# Fitting a nanobody to the edge of an ArsR regulator

The surface this nanobody covers runs from the end of a helix, through a short turn and along an exposed beta strand. It belongs to an ArsR family transcriptional regulator from Bradyrhizobium. The nanobody's CDR3 loop lies along the helix and strand, with CDR2 beside it.

Target sequence: METERPLETIRQDIGRHEKRKPLFNQYHRQMLDPLRDRDWVSSSKLPDHPGTTLALLRNGWMERRSTGEGVEYRMTEAGLTELSRPR

Starting nanobody: QVQLVESGGSLVQPGGSLRLSCAASGRTSEIAVVGWFRQAPGKEREFVAAISKLTGSTNYADSAKGRFTLSRDNTKNTVYLQMNSLKPDDTAVYYCAAISLYIIAIDESEYDYWGQGTQVTVSS

A model of the two together, with the target as the first chain:
Amino acid sequence: METERPLETIRQDIGRHEKRKPLFNQYHRQMLDPLRDRDWVSSSKLPDHPGTTLALLRNGWMERRSTGEGVEYRMTEAGLTELSRPR
Amino acid sequence: QVQLVESGGSLVQPGGSLRLSCAASGRTSEIAVVGWFRQAPGKEREFVAAISKLTGSTNYADSAKGRFTLSRDNTKNTVYLQMNSLKPDDTAVYYCAAISLYIIAIDESEYDYWGQGTQVTVSS
Repeated sequence: METERPLETIRQDIGRHEKRKPLFNQYHRQMLDPLRDRDWVSSSKLPDHPGTTLALLRNGWMERRSTGEGVEYRMTEAGLTELSRPR
Repeated sequence: QVQLVESGGSLVQPGGSLRLSCAASGRTSEIAVVGWFRQAPGKEREFVAAISKLTGSTNYADSAKGRFTLSRDNTKNTVYLQMNSLKPDDTAVYYCAAISLYIIAIDESEYDYWGQGTQVTVSS
């Protein structure tokens, strides 16, 4: 049962008292797959999933930059490492 | 709880050089990108340069390219702006700012934390 067991907030288990940071999951993989070449890619060519995008940018698995015409994303080395790890 | 403090601003002759520092304290692990902005008298604040703490990727405004160089020392939680070939037009208050996401942004509205500024004056 994979979805209901985040880091808990109860006191008897220290790791469970603080929520664990989100683990690298299937939605992160889906977003990063088109970025495997580590090139900058226009936001218009990527899945539109704001929550996943925010998580990738927060964790440093992806970076965003502004261009004169919009925004682009690139997978970082850290993101490639996660994408390449066995589950 | 992130604090940013700029230093290194001073009076310098045209053609001279100056290195600004942006020192971060508090929850520095929250800092992903550091940027520099400046505001000259009578002008709007403008982007100068930004650097990713993780990758070292940079973005420079056209006015800074070729003359200014960003660098970082992650062990000291400090970003440096080396300014060479200074001109009177570079006279301004320089601000460092930071974002908690890996967004190398040119728009000041993206920046979460701000320092109080350091004055750079290039004498004519």

Residues are numbered sequentially along each chain, not by an antibody scheme. All structures and outcomes here are computed predictions, not laboratory measurements. Each variant is compared with its parent, the best design so far.

## Around the target's Glu63 and the neighboring helix

The first mutation, S52N, replaces a CDR2 serine that hydrogen bonds to the target's Glu63. Predicted binding is far weaker, and the variant has no reliable placement on the target. Asparagine can also donate a hydrogen bond, but may be too long for the way this parent sits.

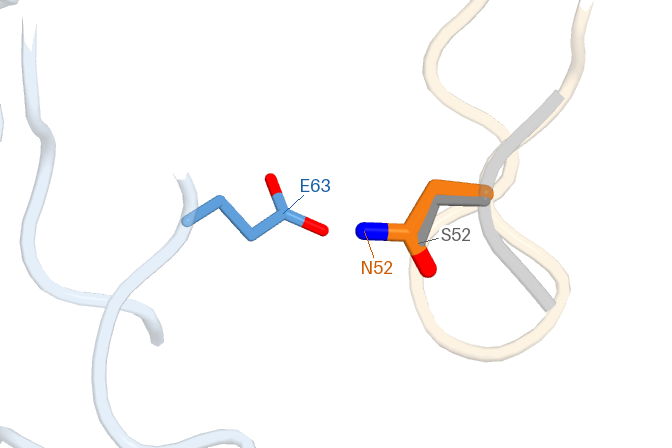
S52N beside the target's Glu63, with the old side chain in gray, the new one in orange and the target in blue. Throughout, dashed lines are the polar contacts of just the one model drawn; the text follows the consensus of the predictions, so the two can differ.

S57G/L101F/I103V alters Ser57, which hydrogen bonds to the target's Arg74, and two CDR3 residues. Leu101 rests on the target helix at Leu54, Leu57 and Arg58, while Ile103 lies against the target's Leu57 and Arg64. The combination is predicted to be very damaging. A lost hydroxyl or reshaped hydrophobic packing could be responsible.

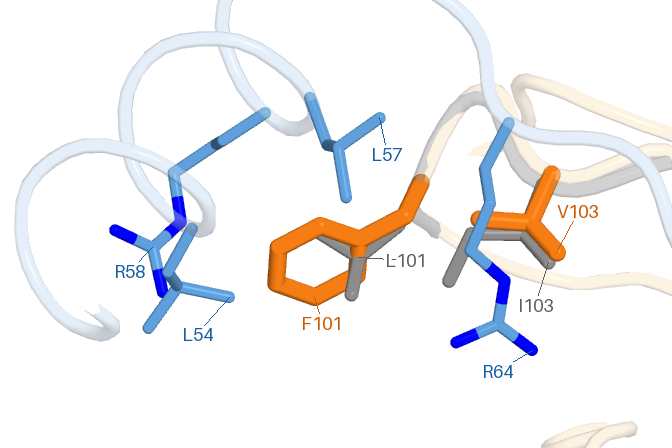
L101F and I103V with the target's Leu54, Leu57, Arg58 and Arg64.

S57G/L101I/Y102E revisits two of those positions and adds Tyr102, which packs against the target's Gly60 and Glu63 and makes backbone hydrogen bonds with its Leu57 and Arg64. This is predicted to diminish binding sharply. Repulsion between the new glutamate and the target's Glu63 is one possible cause.

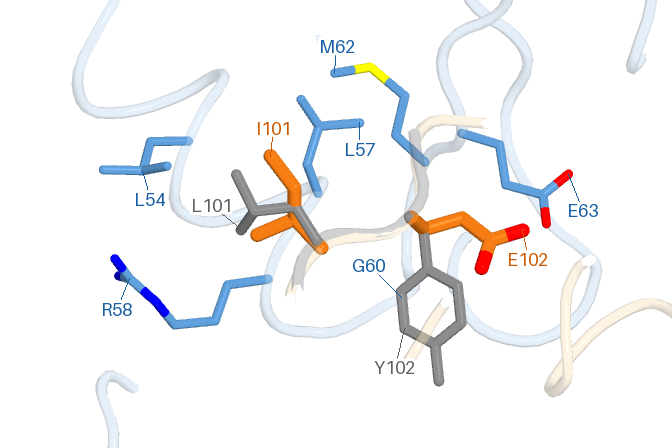
Y102E and L101I near the target's Leu57, Arg58, Gly60 and Glu63.

A32G/T55S/I106E spans all three loops. Ala32 has no stable contact, Thr55 hydrogen bonds to the target's Glu63 and touches its Thr76, and Ile106 leans on its Ser66. Predicted binding is much weaker. Losing threonine's methyl group may loosen the packing, though the other mutations could matter as much.

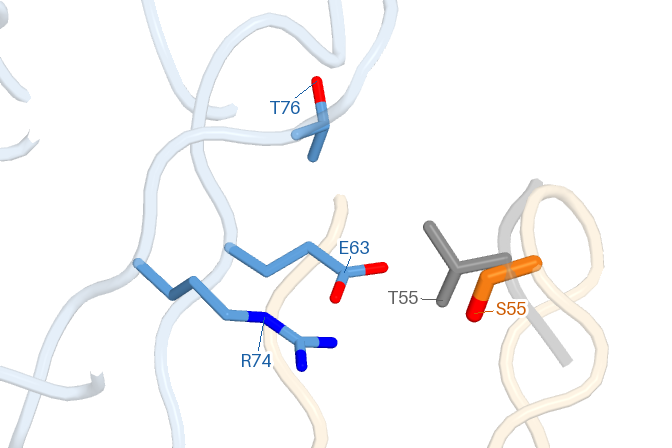
T55S among the target's Glu63, Arg74 and Thr76.

E30S/S52N changes Glu30, a CDR1 residue with no lasting contact, along with the serine bonded to the target's Glu63. The pair is predicted to be damaging, though less so than S52N alone. E30S seems to soften the loss, but without a dependable pose the reason is unclear.

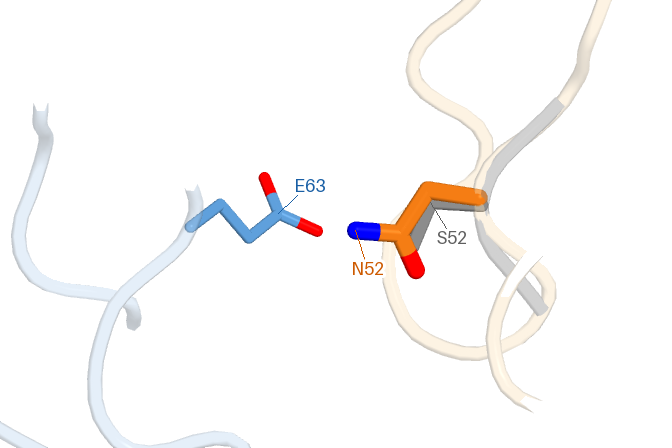
S52N, from the double mutant, next to the target's Glu63.

In S52Y/L101D/I106L, the residues replaced touch the target's Glu63, helix and Ser66, respectively. The variant is predicted to diminish binding greatly. Aspartate is probably a poor partner for the helix's leucines, and tyrosine may crowd the space that serine fills.

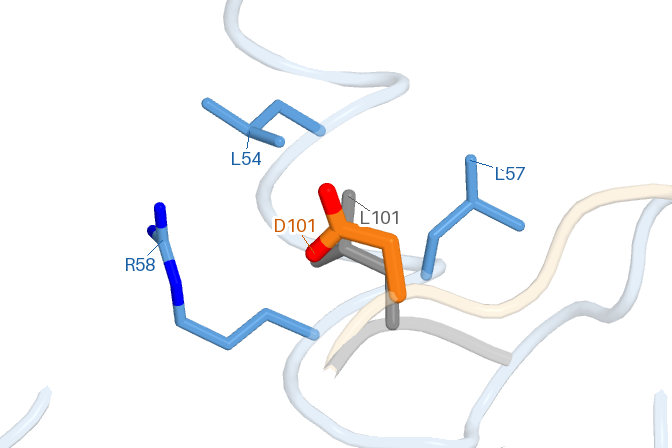
L101D facing the target's Leu54, Leu57 and Arg58.

Y102D/I103V changes adjacent CDR3 residues that both contact the target's Leu57 and Arg64. Far weaker binding is predicted. Both side chains shrink, which may leave the backbone hydrogen bonds less sheltered from water, and the aspartate would sit near the target's acidic Glu63.

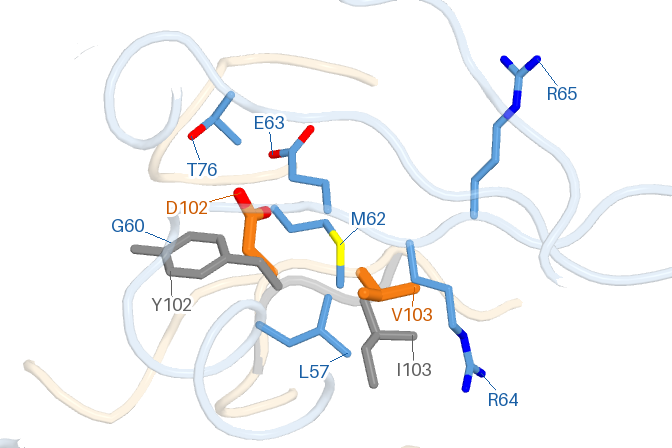
Y102D and I103V with the target's Leu57, Gly60, Glu63 and Arg64.

S52H/L101F puts rings in place of the serine at the target's Glu63 and the leucine on its helix. Together they are predicted to be severely damaging, and no trustworthy pose emerges. Either ring could be too bulky. The starting design remains the parent.

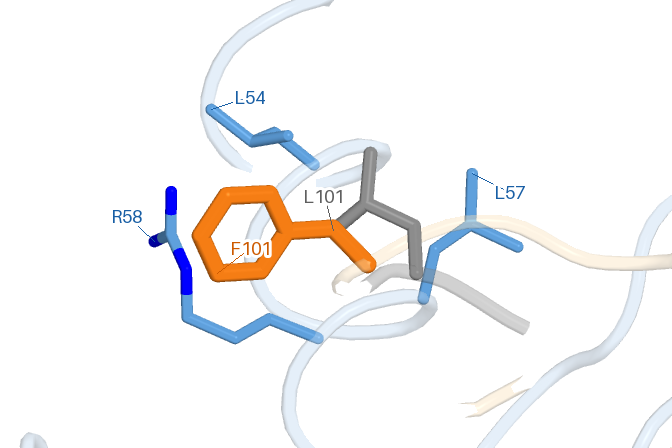
L101F against the target's Leu54, Leu57 and Arg58.

## Along the turn and the strand

E30S/L54W/I104L combines the CDR1 mutation seen earlier with two others. The binder's Leu54 rests on the target's Gly60 and Thr76, and Ile104 pairs backbone to backbone with the target's Arg64. This variant is predicted to boost binding and becomes the parent.

The nanobody shifts. Leu104 keeps the backbone bond and adds packing against the target's Arg65, Trp54 only grazes the target's Ile10, and Ser30 has no stable partner. Ser52 loses its hydrogen bond to the target's Glu63. The extra strand packing may help, but no single mutation can take the credit.

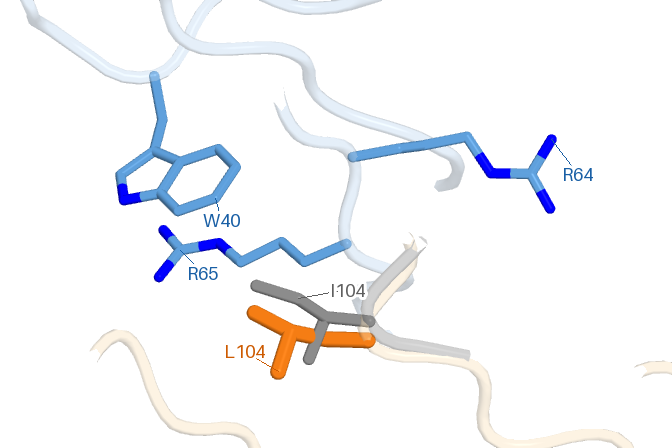
I104L with the target's Trp40, Arg64 and Arg65.

S57W/Y102Q replaces Ser57, now hydrogen bonded to the target's Glu63 as well as Arg74, and the tyrosine covering the target's Gly60 and Glu63. Predicted binding is much weaker. Tryptophan probably cannot reproduce serine's close polar contacts, and glutamine lacks tyrosine's broad face.

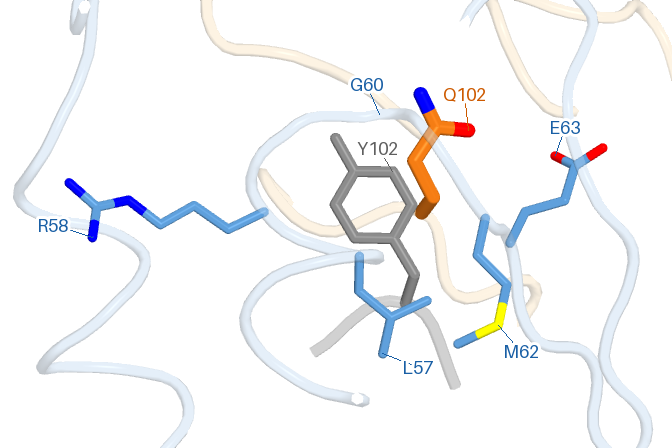
Y102Q near the target's Leu57, Gly60 and Glu63.

In T28R/S100W/L104E, Thr28 and Ser100 only brush the target's Glu4 and Arg58, respectively, while Leu104 holds the target strand at Arg64 and Arg65. The set is predicted to be highly damaging. There may be no room for tryptophan, or glutamate may pack poorly along the strand.

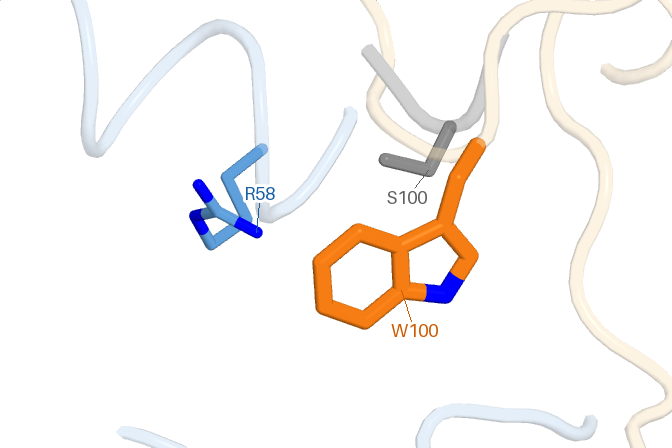
S100W beside the target's Arg58.

Y102V changes only the tyrosine that lies over the target's turn at Gly60. It is predicted to diminish binding steeply, leaving no convincing pose. Valine is hydrophobic and offers the same backbone groups, so the size and flat shape of the tyrosine side chain appear to matter.

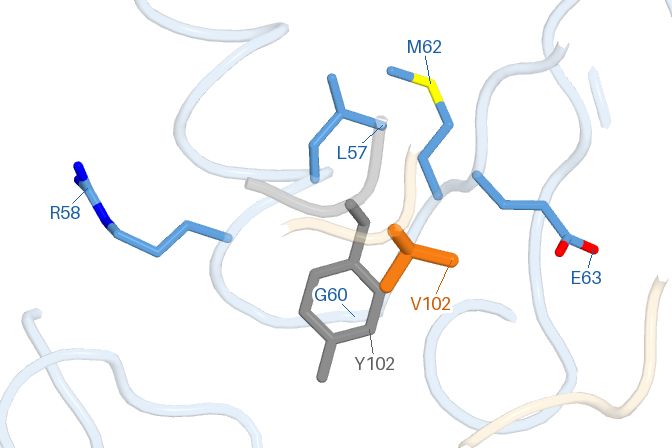
Y102V with the target's Leu57, Gly60, Met62 and Glu63.

T55Y/I106S enlarges the threonine at the target's Glu63 and Thr76 and trims the isoleucine on its Ser66. Binding is predicted to be far weaker. Tyrosine carries its hydroxyl much farther out and probably cannot keep threonine's hydrogen bond, although lost packing at position 106 may contribute.

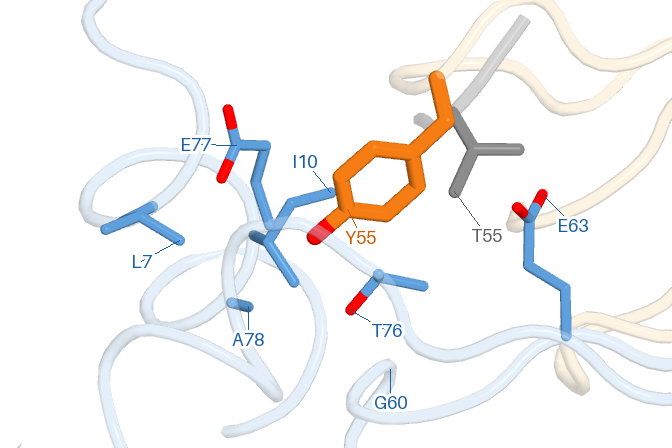
T55Y among the target's Ile10, Gly60, Glu63 and Thr76.

## The end of the strand at the target's Ser66

I106R swaps that same isoleucine, resting on the target's Ser66, for a long, charged residue. The mutation is predicted to be tolerated, with binding about unchanged, and is not carried forward. Arginine still packs there, and in a shifted pose Leu104 reaches the target's Trp40. Arginine's hydrocarbon stem may stand in for isoleucine.

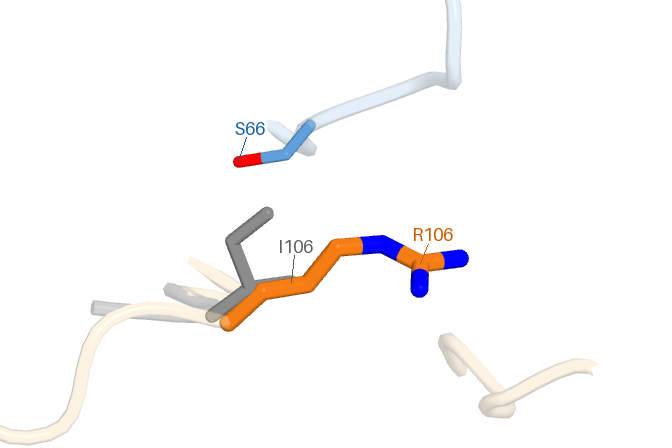
I106R at the target's Ser66.

S29T/N59Q adds a carbon each to Ser29, which has no regular contact, and Asn59, which hydrogen bonds to the backbone of the target's Ser66. Predicted binding is stronger, making this the new parent. Gln59 keeps the same bond and Thr29 gains no stable partner, so the contacts do not explain the improvement.

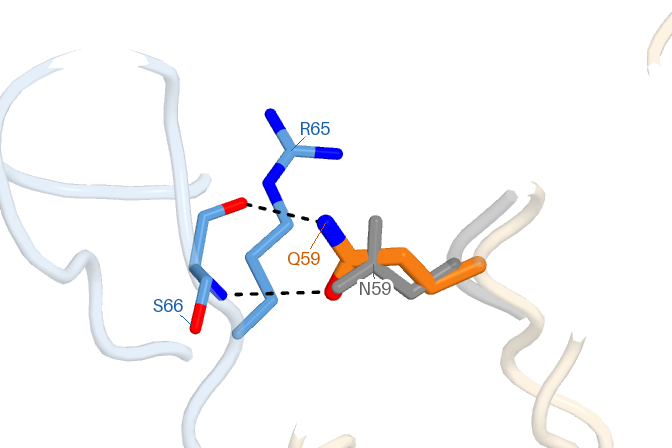
N59Q alongside the target's Arg65 and Ser66.

## The CDR2 and CDR1 side of the interface

S52N is now made in a parent whose Ser52 only skims the target's Glu63. It is predicted to be highly advantageous, and the variant takes over as parent. Asn52 hydrogen bonds to that glutamate, and the nanobody shifts to engage the target's N-terminal segment. Thr29 packs against the target's Pro6, while Ser30 makes a backbone hydrogen bond to the target's Arg5 and Trp54 lies against the same arginine.

The identical mutation is predicted to be very damaging in the starting design. A plausible reading is that the intervening mutations open a gap that serine no longer spans but asparagine does.

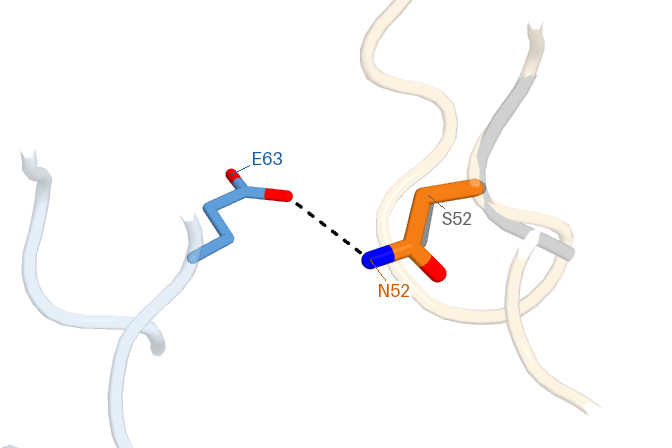
S52N and the target's Glu63, with the previous binder laid onto the new pose.

R27Q removes the charge from Arg27, a CDR1 residue with no persistent target contact. Predicted binding is about the same, and the parent stays. Gln27 finds no steady partner either, and Ser30 loses its bond to the target's Arg5, which suggests that this bond is not essential.

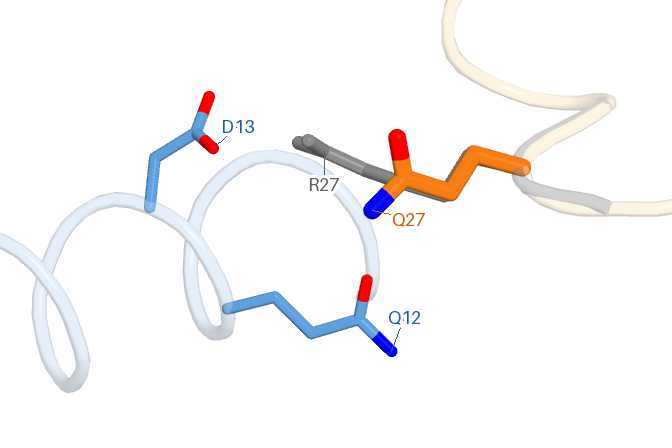
R27Q with the target's Gln12 and Asp13.

## What this surface asks of a binder

The best design carries S29T/E30S/S52N/L54W/N59Q/I104L. Its predicted binding is far stronger than the starting design's, and its interface is modelled with confidence.

Final nanobody: QVQLVESGGSLVQPGGSLRLSCAASGRTTSIAVVGWFRQAPGKEREFVAAINKWTGSTQYADSAKGRFTLSRDNTKNTVYLQMNSLKPDDTAVYYCAAISLYILAIDESEYDYWGQGTQVTVSS

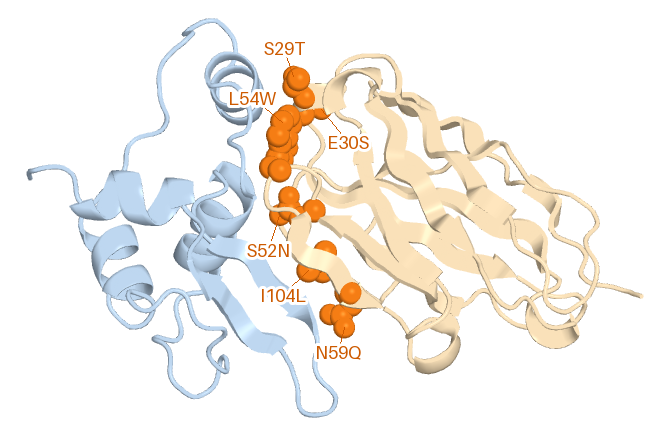
The final complex, with the target in pale blue, the binder in pale orange and side chains that differ from the start as orange spheres.

The predictions favor a CDR3 that pairs its backbone with the target's Arg64 and surrounds that pairing with hydrophobic side chains. Tyr102 has the clearest support, since replacing it with valine is enough to undo the modelled interface. Leu101, Ile103 and Leu104 supply aliphatic packing, though they change only in combinations, and Glu110 adds a salt bridge to the same arginine. Position 106 accepts either isoleucine or arginine.

In CDR2, they favor compact hydrogen bond donors: Asn52, Thr55 and Ser57 surround the target's Glu63, with Ser57 also reaching its Arg74. Gln59 holds the backbone of the target's Ser66, while Trp54 and Thr29 pack against the target's N-terminal segment.

The changes to avoid, by these predictions, are shrinking Tyr102 and, less certainly, placing acidic residues in the hydrophobic stretch of CDR3 or rings at binder positions 52, 55 and 57. At position 52, the favored side chain depends on the rest of the design, so a rejected mutation can be worth another try once the pose has moved.